User: The target is a DUF465 domain-containing protein from unclassified Acidobacteriota.

Target sequence: MPNLEALRAELMANHDEFRSLAEEHRKCEARLQELHAKSLLSQEDEIQEKQIKVHKLRLKDRMEQLLREHRAASVGS

Starting nanobody, numbered sequentially: QVQLVEYGGGSVQAGGYLRLSCVASGSTSNIDIMGWYRQAPGKERELVASILTVGITLYADSVKGRFTISRDNAKNTVYLQMNSLKPEDTAVYYCAAIRLLSGGINYWGQGTQVTVSS

Predicted complex (target, then binder):
């Protein structure tokens, strides 16, 4: 069932909050990749890495909540 | 290219409150995160609170329930409401603005002193 990818695509096209969350999530991912590519992390880098990991997780949790809400509305409501 | 100015620091007695503000100016359109860090004498700098453009917040465990971060995107301003202050909260508080893309540029204010006496 490719329903999750179709549902995600629909929210990207039609849901302003979901789109903003996804954009910030991608920015967090890109920054973490840059930090993980460094051979030496400063103390500030380590603090930022932990900060961004938590923000990324909360962005993902909110996006998954919106996906579940949208799926429930389209199936059972 | 981004300038940050902190306001609202000072001295209070334990149990008191302060409200910090931080105004960003310059090329602010790509700031993803604004927040507050603090550094006490002899200690390392620590994150206190931060807020994404989309409104998602993060707090250090030591300040949860006492501090509240908020953001006015139209004014490029972030606020830190600090309630139930303790002597352990004494530190220099720094505003930070973080641009995640293109190398992750961090901007820092000069800091504002918060002193909480018992």
């Amino acid at each position: 069932m490719p329903n999750l990818e179709a549902l995600r695509a629909e929210l990207m096209a039609n849901h302003d909050e979901f789109r903003s969350l996804a954009e910030e999530h991608r920015k967090c991912e890109a920054r973490l990749q840059e930090l993980h590519a460094k051979s030496l992390l400063s103390q500030e880098d380590e603090i930022q890495e932990k900060q961004i990991k938590v923000h990324k997780l909360r962005l993902k949790d909110r996006m998954e909540q919106l996906l579940r809400e949208h799926r429930a509305a389209s199936v059972g409501s | 290219q981004v300038q940050l100015v902190e306001y609202g620091g000072g001295s209070v007695q334990a149990g008191g409150y302060l409200r910090l503000s931080c105004v960003a100016s310059g090329s602010t359109s790509n700031i993803d995160i604004m927040g507050w860090y603090r550094q006490a004498p002899g200690k390392e700098r620590e994150l206190v609170a931060s807020i994404l453009t989309v409104g998602i917040t993060l707090y250090a465990d030591s300040v949860k329930g006492r501090f509240t971060i908020s953001r006015d995107n139209a004014k490029n301003t972030v606020y830190l409401q600090m309630n139930s202050l303790k002597p352990e909260d004494t530190a220099v508080y720094y505003c930070a603005a973080i641009r995640l893309l293109s190398g992750g540029i961090n901007y820092w204010g000069q800091g504002t002193q918060v002193t909480v006496s018992s």

All structures and binding effects here are computed, not measured.

The first trial is V54T+I56V+N106F in the nanobody. What happens?

Expert: In CDR2, V54 rests against target S20, L21 and E24, and I56 against target L21 and R58. In CDR3, N106 hydrogen-bonds to target Q48. The variant scores below the starting design, which remains the template, the design each trial builds on. T54 keeps the same partners, V56 touches target R58 and L59, and F106 lies against target E44 and Q48 without the hydrogen bond. No single mutation can be blamed.

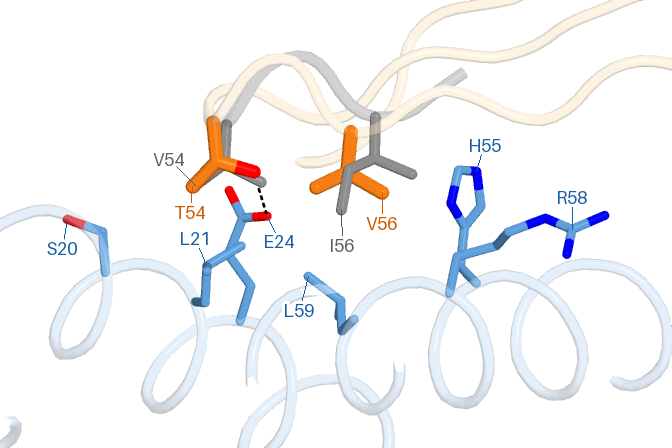
V54T and I56V near target S20, L21, E24, R58 and L59, with old side chains gray, new ones orange and target residues blue. Dashes in these pictures mark polar contacts in a single prediction; some don't hold up in repeat predictions, and the text doesn't count them.

User: What about D32N+I56W+L100E?

Expert: Binder D32 forms a salt bridge with target K27, I56 touches target L21 and R58, and L100 nestles among target K27, C28, R31 and I52. This trial scores far below the template and is dropped. No reliable bound arrangement emerges. Removing a salt bridge, adding a bulky ring and charging a packed position could each contribute.

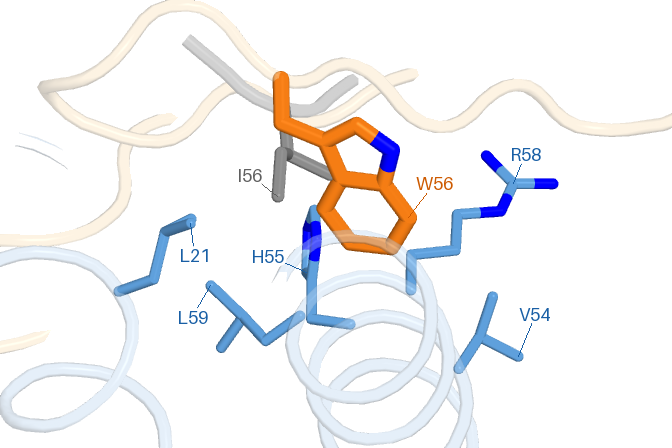
I56W laid onto the template's pose, near target L21, H55, R58 and L59.

User: How does N106L fare?

Expert: The asparagine hydrogen-bonds to target Q48. With leucine, the modelled interaction gets stronger, and N106L enters the template. L106 lies along target E44, I47 and Q48, and binder W108 gains contact with target I47. Covering that isoleucine and the nonpolar parts of its neighbours is probably worth more than a hydrogen bond that water can also supply.

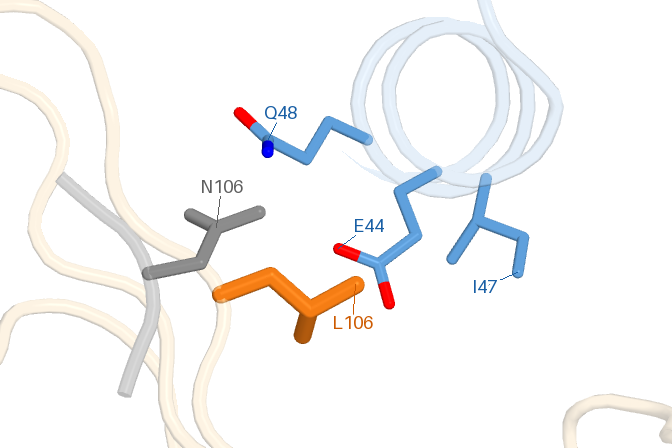
N106L beside target E44, I47 and Q48.

User: What does S50I do?

Expert: S50, in CDR2, hydrogen-bonds to target Q51 and H55. The variant is expected to be a much weaker binder, so serine stays. The nanobody cannot be placed on the target with confidence. Isoleucine lacks the hydroxyl and may also be too large for the space.

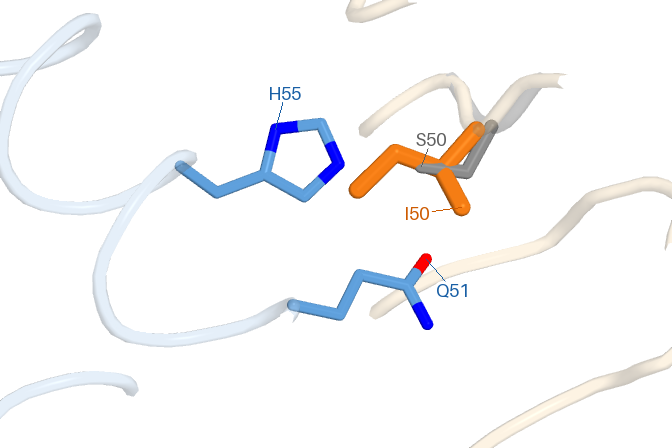
S50I superimposed on the template's pose, with target Q51 and H55.

User: And D32W+I33Y+I105P?

Expert: In CDR1, D32 pairs with target K27 and I33 leans on target H55, while I105 in CDR3 grazes target Q48. The modelled interaction gets far weaker, and the template stands. W32 hydrogen-bonds to target E24 and reaches C28, I52 and H55, and Y33 hydrogen-bonds to target Q51. However, the salt bridge disappears, as do the bonds from binder S50 to target Q51 and from the binder G103 backbone to target R31. The rings may displace useful contacts, or proline may distort CDR3.

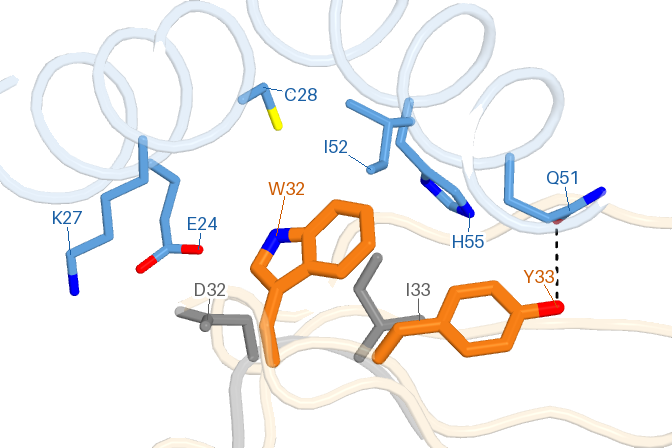
D32W and I33Y among target E24, K27, C28, Q51, I52 and H55.

User: What is predicted for I98Y?

Expert: I98, in CDR3, sits against target Q48. Tyrosine scores below the template and is not kept. It hydrogen-bonds to target R31 and Q48 and touches I52, but binder W108 loses target I47. The added bonds apparently do not pay for accommodating the ring.

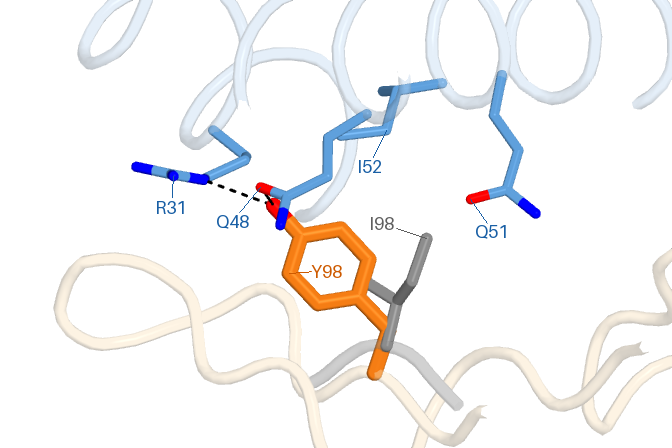
I98Y with target R31, Q48, Q51 and I52.

User: How about V54L?

Expert: Binder V54 contacts target S20, L21 and E24. The leucine variant is expected to be a weaker binder and is set aside. Its partners are the same, so the contacts do not explain the difference. Extra nonpolar bulk may offer little on this partly polar patch.

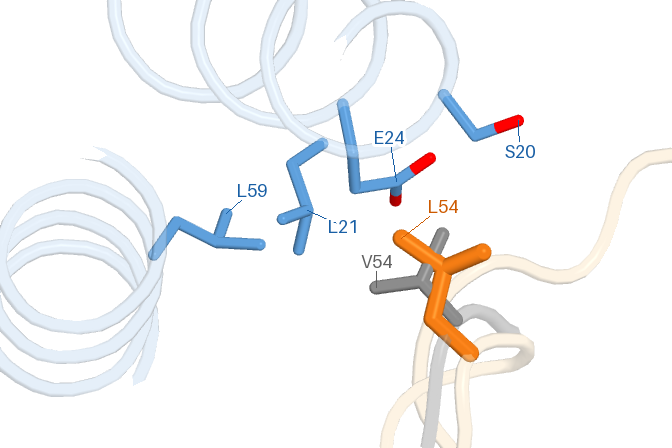
V54L facing target S20, L21, E24 and L59.

User: What happens with S50L?

Expert: The serine bonds to target Q51 and H55. Leucine scores far below it, leaving the template unchanged. As with isoleucine, there is no trustworthy model of the complex. Together, these trials suggest that the position needs a small side chain, a hydrogen-bonding one, or both.

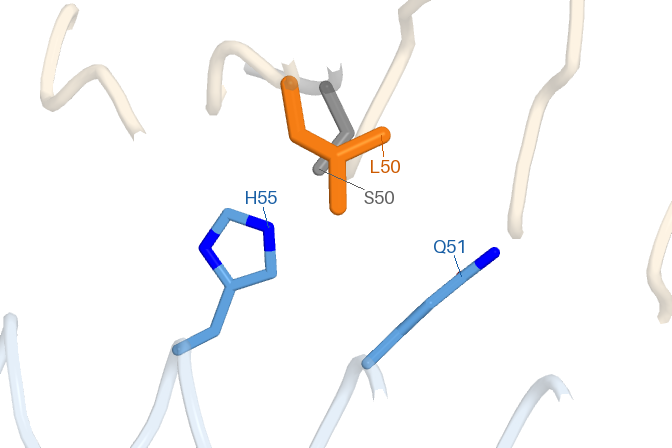
S50L beside target Q51 and H55.

User: And S50R+I56N+Y59F?

Expert: Binder S50 bonds to target Q51 and H55, I56 meets target L21, R58 and R62, and Y59 brushes target R58. The modelled interaction gets much weaker, so none is kept. The binding geometry is too uncertain to read. Arginine at 50 is a plausible culprit, given the other large replacements there, but it is not isolated.

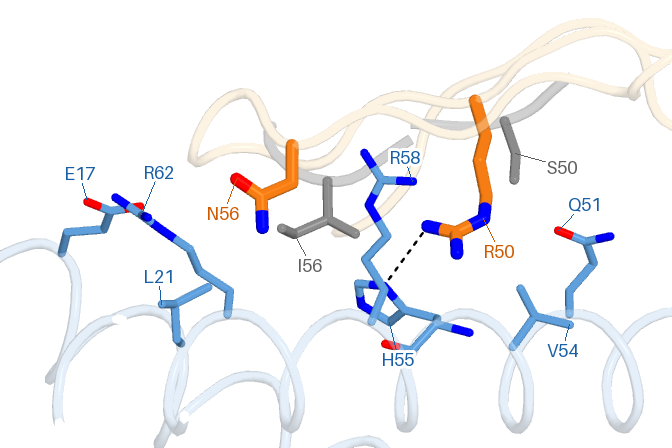
S50R and I56N near target L21, Q51, H55, R58 and R62.

User: What does L58N do?

Expert: L58, in CDR2, lies against the target's V54 and H55. Asparagine scores above the template, so L58N is carried forward with N106L. N58 still touches target V54 and hydrogen-bonds to target R58, which gives up its bond to the binder T57 backbone. Binder I98 also gains contact with target Q51. An amide likely suits the neighbouring arginine better than a purely nonpolar side chain does.

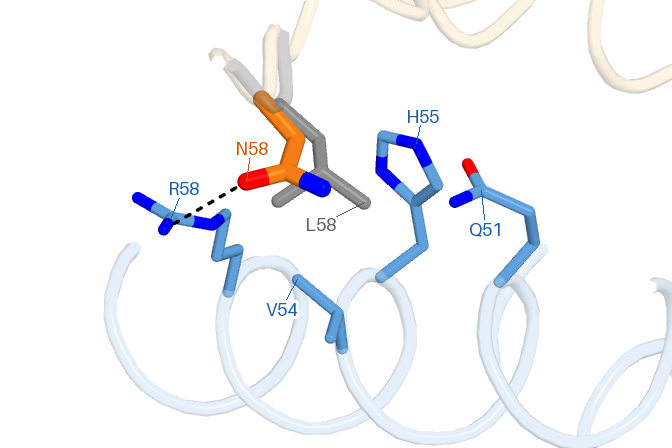
L58N with target Q51, V54, H55 and R58.

User: What about R99K?

Expert: R99, in CDR3, has no lasting contact with the target. The variant scores about level with the template, which keeps arginine. Lysine finds no steady partner either, so swapping these positive residues probably leaves the interface much as it is.

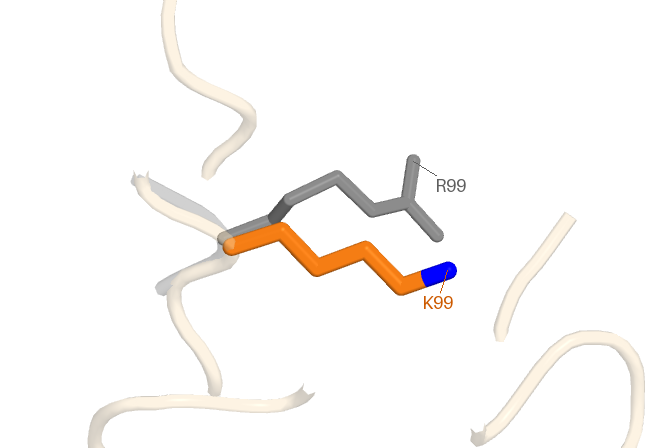
R99K, with no target residue near enough to draw.

User: How does D32N fare alone?

Expert: Binder D32 forms a salt bridge with target K27 but also sits near the like-charged target E24. The modelled interaction gets weaker with asparagine, and aspartate stays. N32 hydrogen-bonds to target E24 and loses the salt bridge. Attraction to the lysine seems to outweigh repulsion from the glutamate.

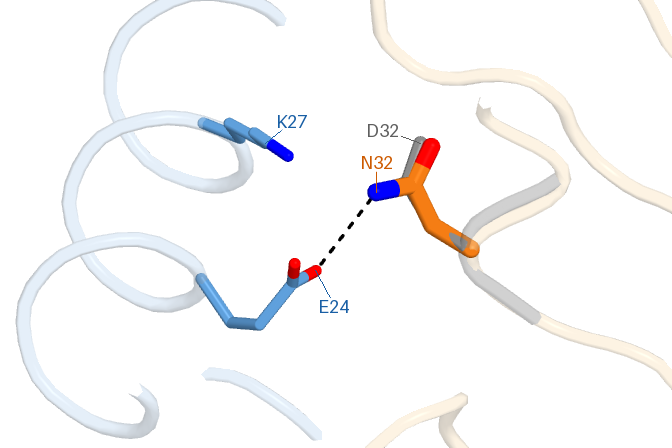
D32N beside target E24 and K27.

User: And R99K+I105T+L106I?

Expert: Binder R99 has no steady partner, I105 skims target Q48, and L106 covers target E44, I47 and Q48. This combination is expected to be a weaker binder and is discarded. K99 and T105 make no lasting contact, and I106 only grazes target E44 and Q48. The binder backbone gains bonds at T57 and G104, but N58 loses its bond to target R58. Isoleucine's branching may fit the patch less well than leucine's, though the mutations cannot be separated.

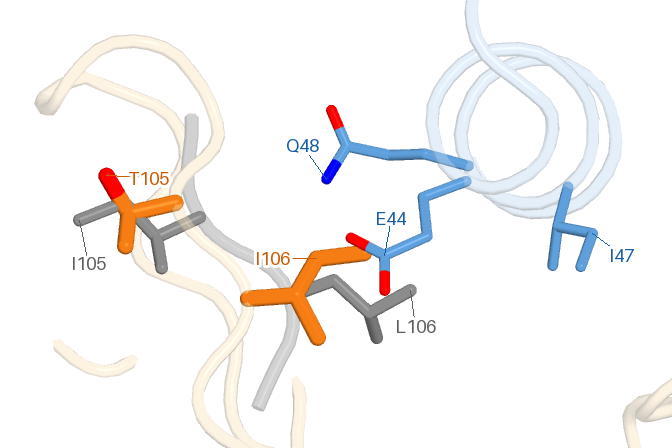
L106I and I105T near target E44, I47 and Q48.

User: What comes of V54Q+R99K+I105A?

Expert: Binder V54 rests on target S20, L21 and E24, R99 has no steady partner, and I105 brushes target Q48. The variant is expected to be a stronger binder, and all three mutations join the template. Q54 keeps valine's contacts and adds hydrogen bonds to target S20 and E24, while binder L52 replaces T53 against that glutamate. K99 and A105 remain peripheral. Glutamine probably helps by combining packing with a polar tip, but I105A could also contribute.

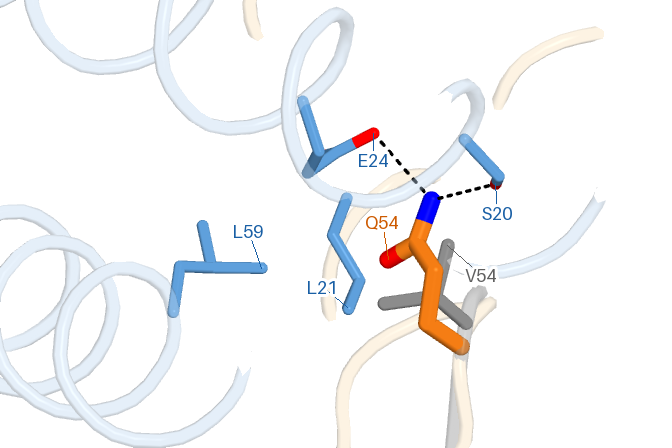
V54Q facing target S20, L21, E24 and L59.

User: What does L52W do?

Expert: L52, in CDR2, fits against target E24, H55 and L59. Tryptophan scores below the template, so leucine remains. W52 keeps those partners, reaches target S20 and L21, and hydrogen-bonds to E24. Meanwhile, binder Q54 loses its packing against target S20 and L21, and binder S50 its bond to target H55. The ring seems to gain contacts at its neighbours' expense.

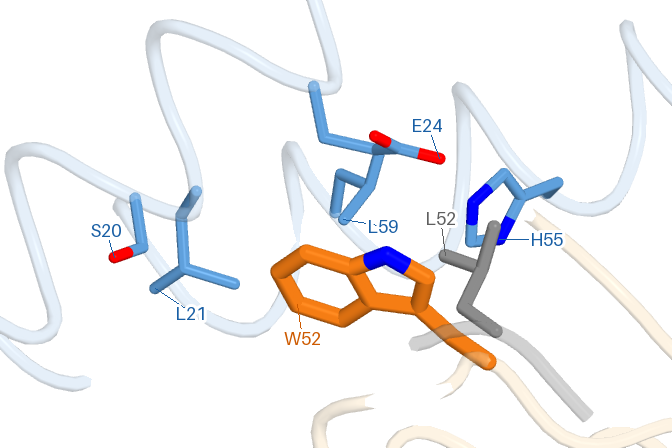
L52W among target S20, L21, E24, H55 and L59.

User: How about I51S+T57L+G104E?

Expert: All three touch the target only lightly: I51 at target H55, T57 at target H55 and R58, and G104 at target R31 and Q48. The modelled interaction gets weaker, and the template holds. S51 and E104 have no steady partners, though the L57 backbone bonds to target R58. Binder I56 loses target L59, and G103 its backbone bond to target R31. The original residues may help shape the loops.

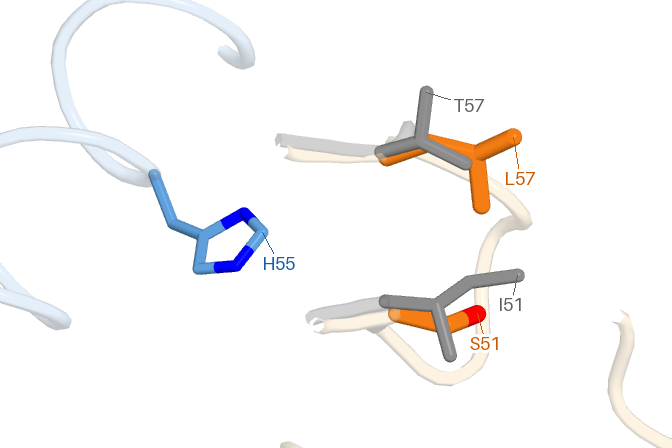
T57L and I51S near target H55.

User: And Q54V+G104S+L106N?

Expert: Binder Q54 hydrogen-bonds to target S20 and E24, G104 skims target R31 and Q48, and L106 covers target E44, I47 and Q48. The trial scores far below the template and is dropped. S104 hydrogen-bonds to target R31 and Q48, and N106 to target E44 and Q48. Yet N106 misses target I47, valine cannot make glutamine's bonds, and binder N58 loses its bond to target R58. Undoing N106L, which helps on its own, probably explains part of the fall.

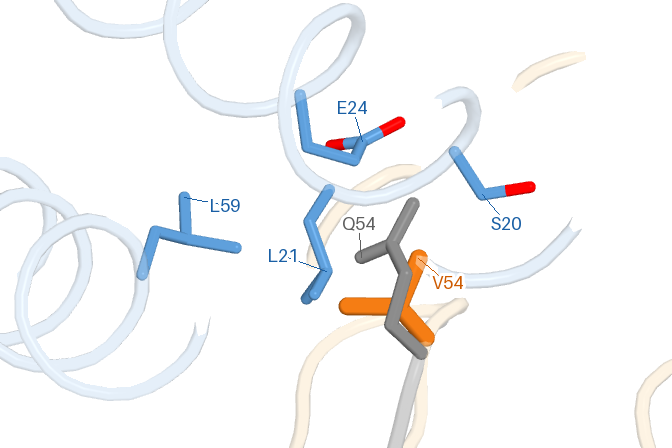
Q54V beside target S20, L21, E24 and L59.

User: What is predicted for L100D?

Expert: L100, in CDR3, is tucked among target K27, C28, R31 and I52. The aspartate variant is expected to be a far weaker binder, so leucine stays. Despite the positive charges nearby, D100 makes no lasting contact. Binder L101 takes up target C28, R31 and I52 instead, and binder G103 loses its bond to R31. The site appears to favor a nonpolar group, with the lysine and arginine offering their carbon chains as packing surface.

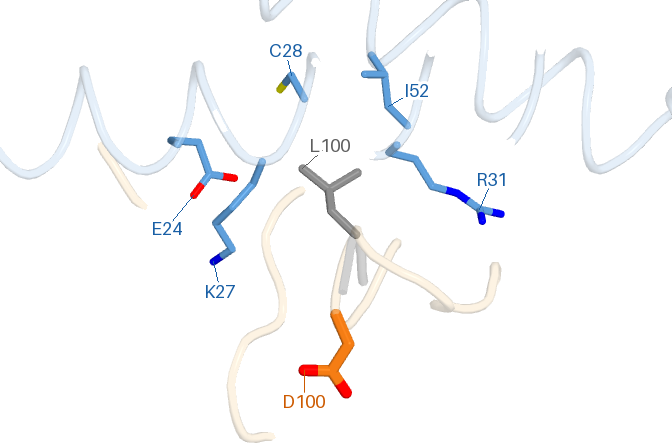
L100D with target E24, K27, C28, R31 and I52.

User: What about I56T+T57Y+L106Y?

Expert: Binder I56 lies against target R58, L59 and R62, T57 grazes target H55 and R58, and L106 covers target E44, I47 and Q48. The modelled interaction gets much weaker, and the template is unchanged. T56 hydrogen-bonds to target H55 but loses R62, and Y57 stays marginal. Neither Y106 nor binder W108 packs against target I47, and N58 loses its bond to target R58. Reduced nonpolar packing is a likely cause, though each mutation's share is unknown.

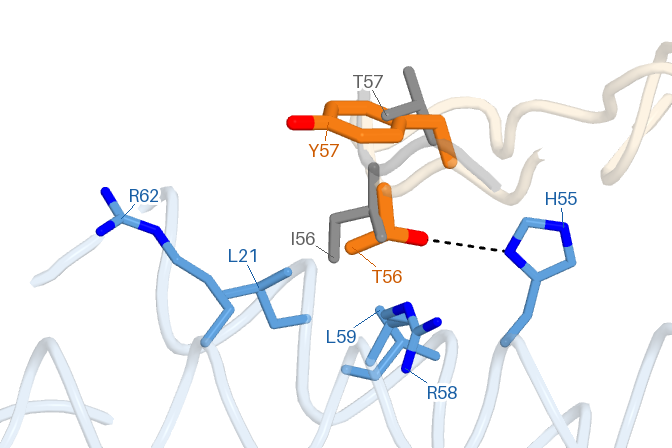
I56T and T57Y near target L21, H55, R58, L59 and R62.

User: Which design comes out best overall?

Expert: The nanobody carrying V54Q+L58N+R99K+I105A+N106L. It scores far above the starting design, and its interface is predicted with confidence.

Final sequence: QVQLVEYGGGSVQAGGYLRLSCVASGSTSNIDIMGWYRQAPGKERELVASILTQGITNYADSVKGRFTISRDNAKNTVYLQMNSLKPEDTAVYYCAAIKLLSGGALYWGQGTQVTVSS

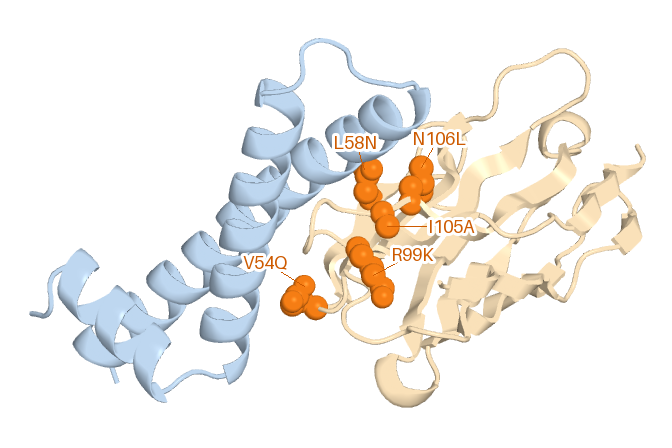
The whole final complex, with the target pale blue, the binder pale orange and side chains that differ from the start as orange spheres.

User: What does this target want from a binder?

Expert: The predictions favor medium-sized nonpolar side chains against its helices. Leucine suits binder position 100, among target K27, C28, R31 and I52; position 106, where it covers target I47 alongside binder W108; and position 52, against target H55 and L59. Isoleucine serves at binder 98 and 56, although 56 is only ever changed in combination.

Among these, they favor well-placed polar groups on the binder: a negative charge at 32 for target K27, a small serine at 50 for target Q51 and H55, asparagine at 58 for target R58, and probably glutamine at 54 for target S20 and E24. Binder position 99 accepts arginine or lysine.

They argue against large side chains at 50, negative charge at 100, neutralizing 32, leucine at 54, and bulky aromatics at 52 or 98. Extra hydrogen bonds often fail to improve predicted binding when they cost the salt bridge or the nonpolar packing around target I47.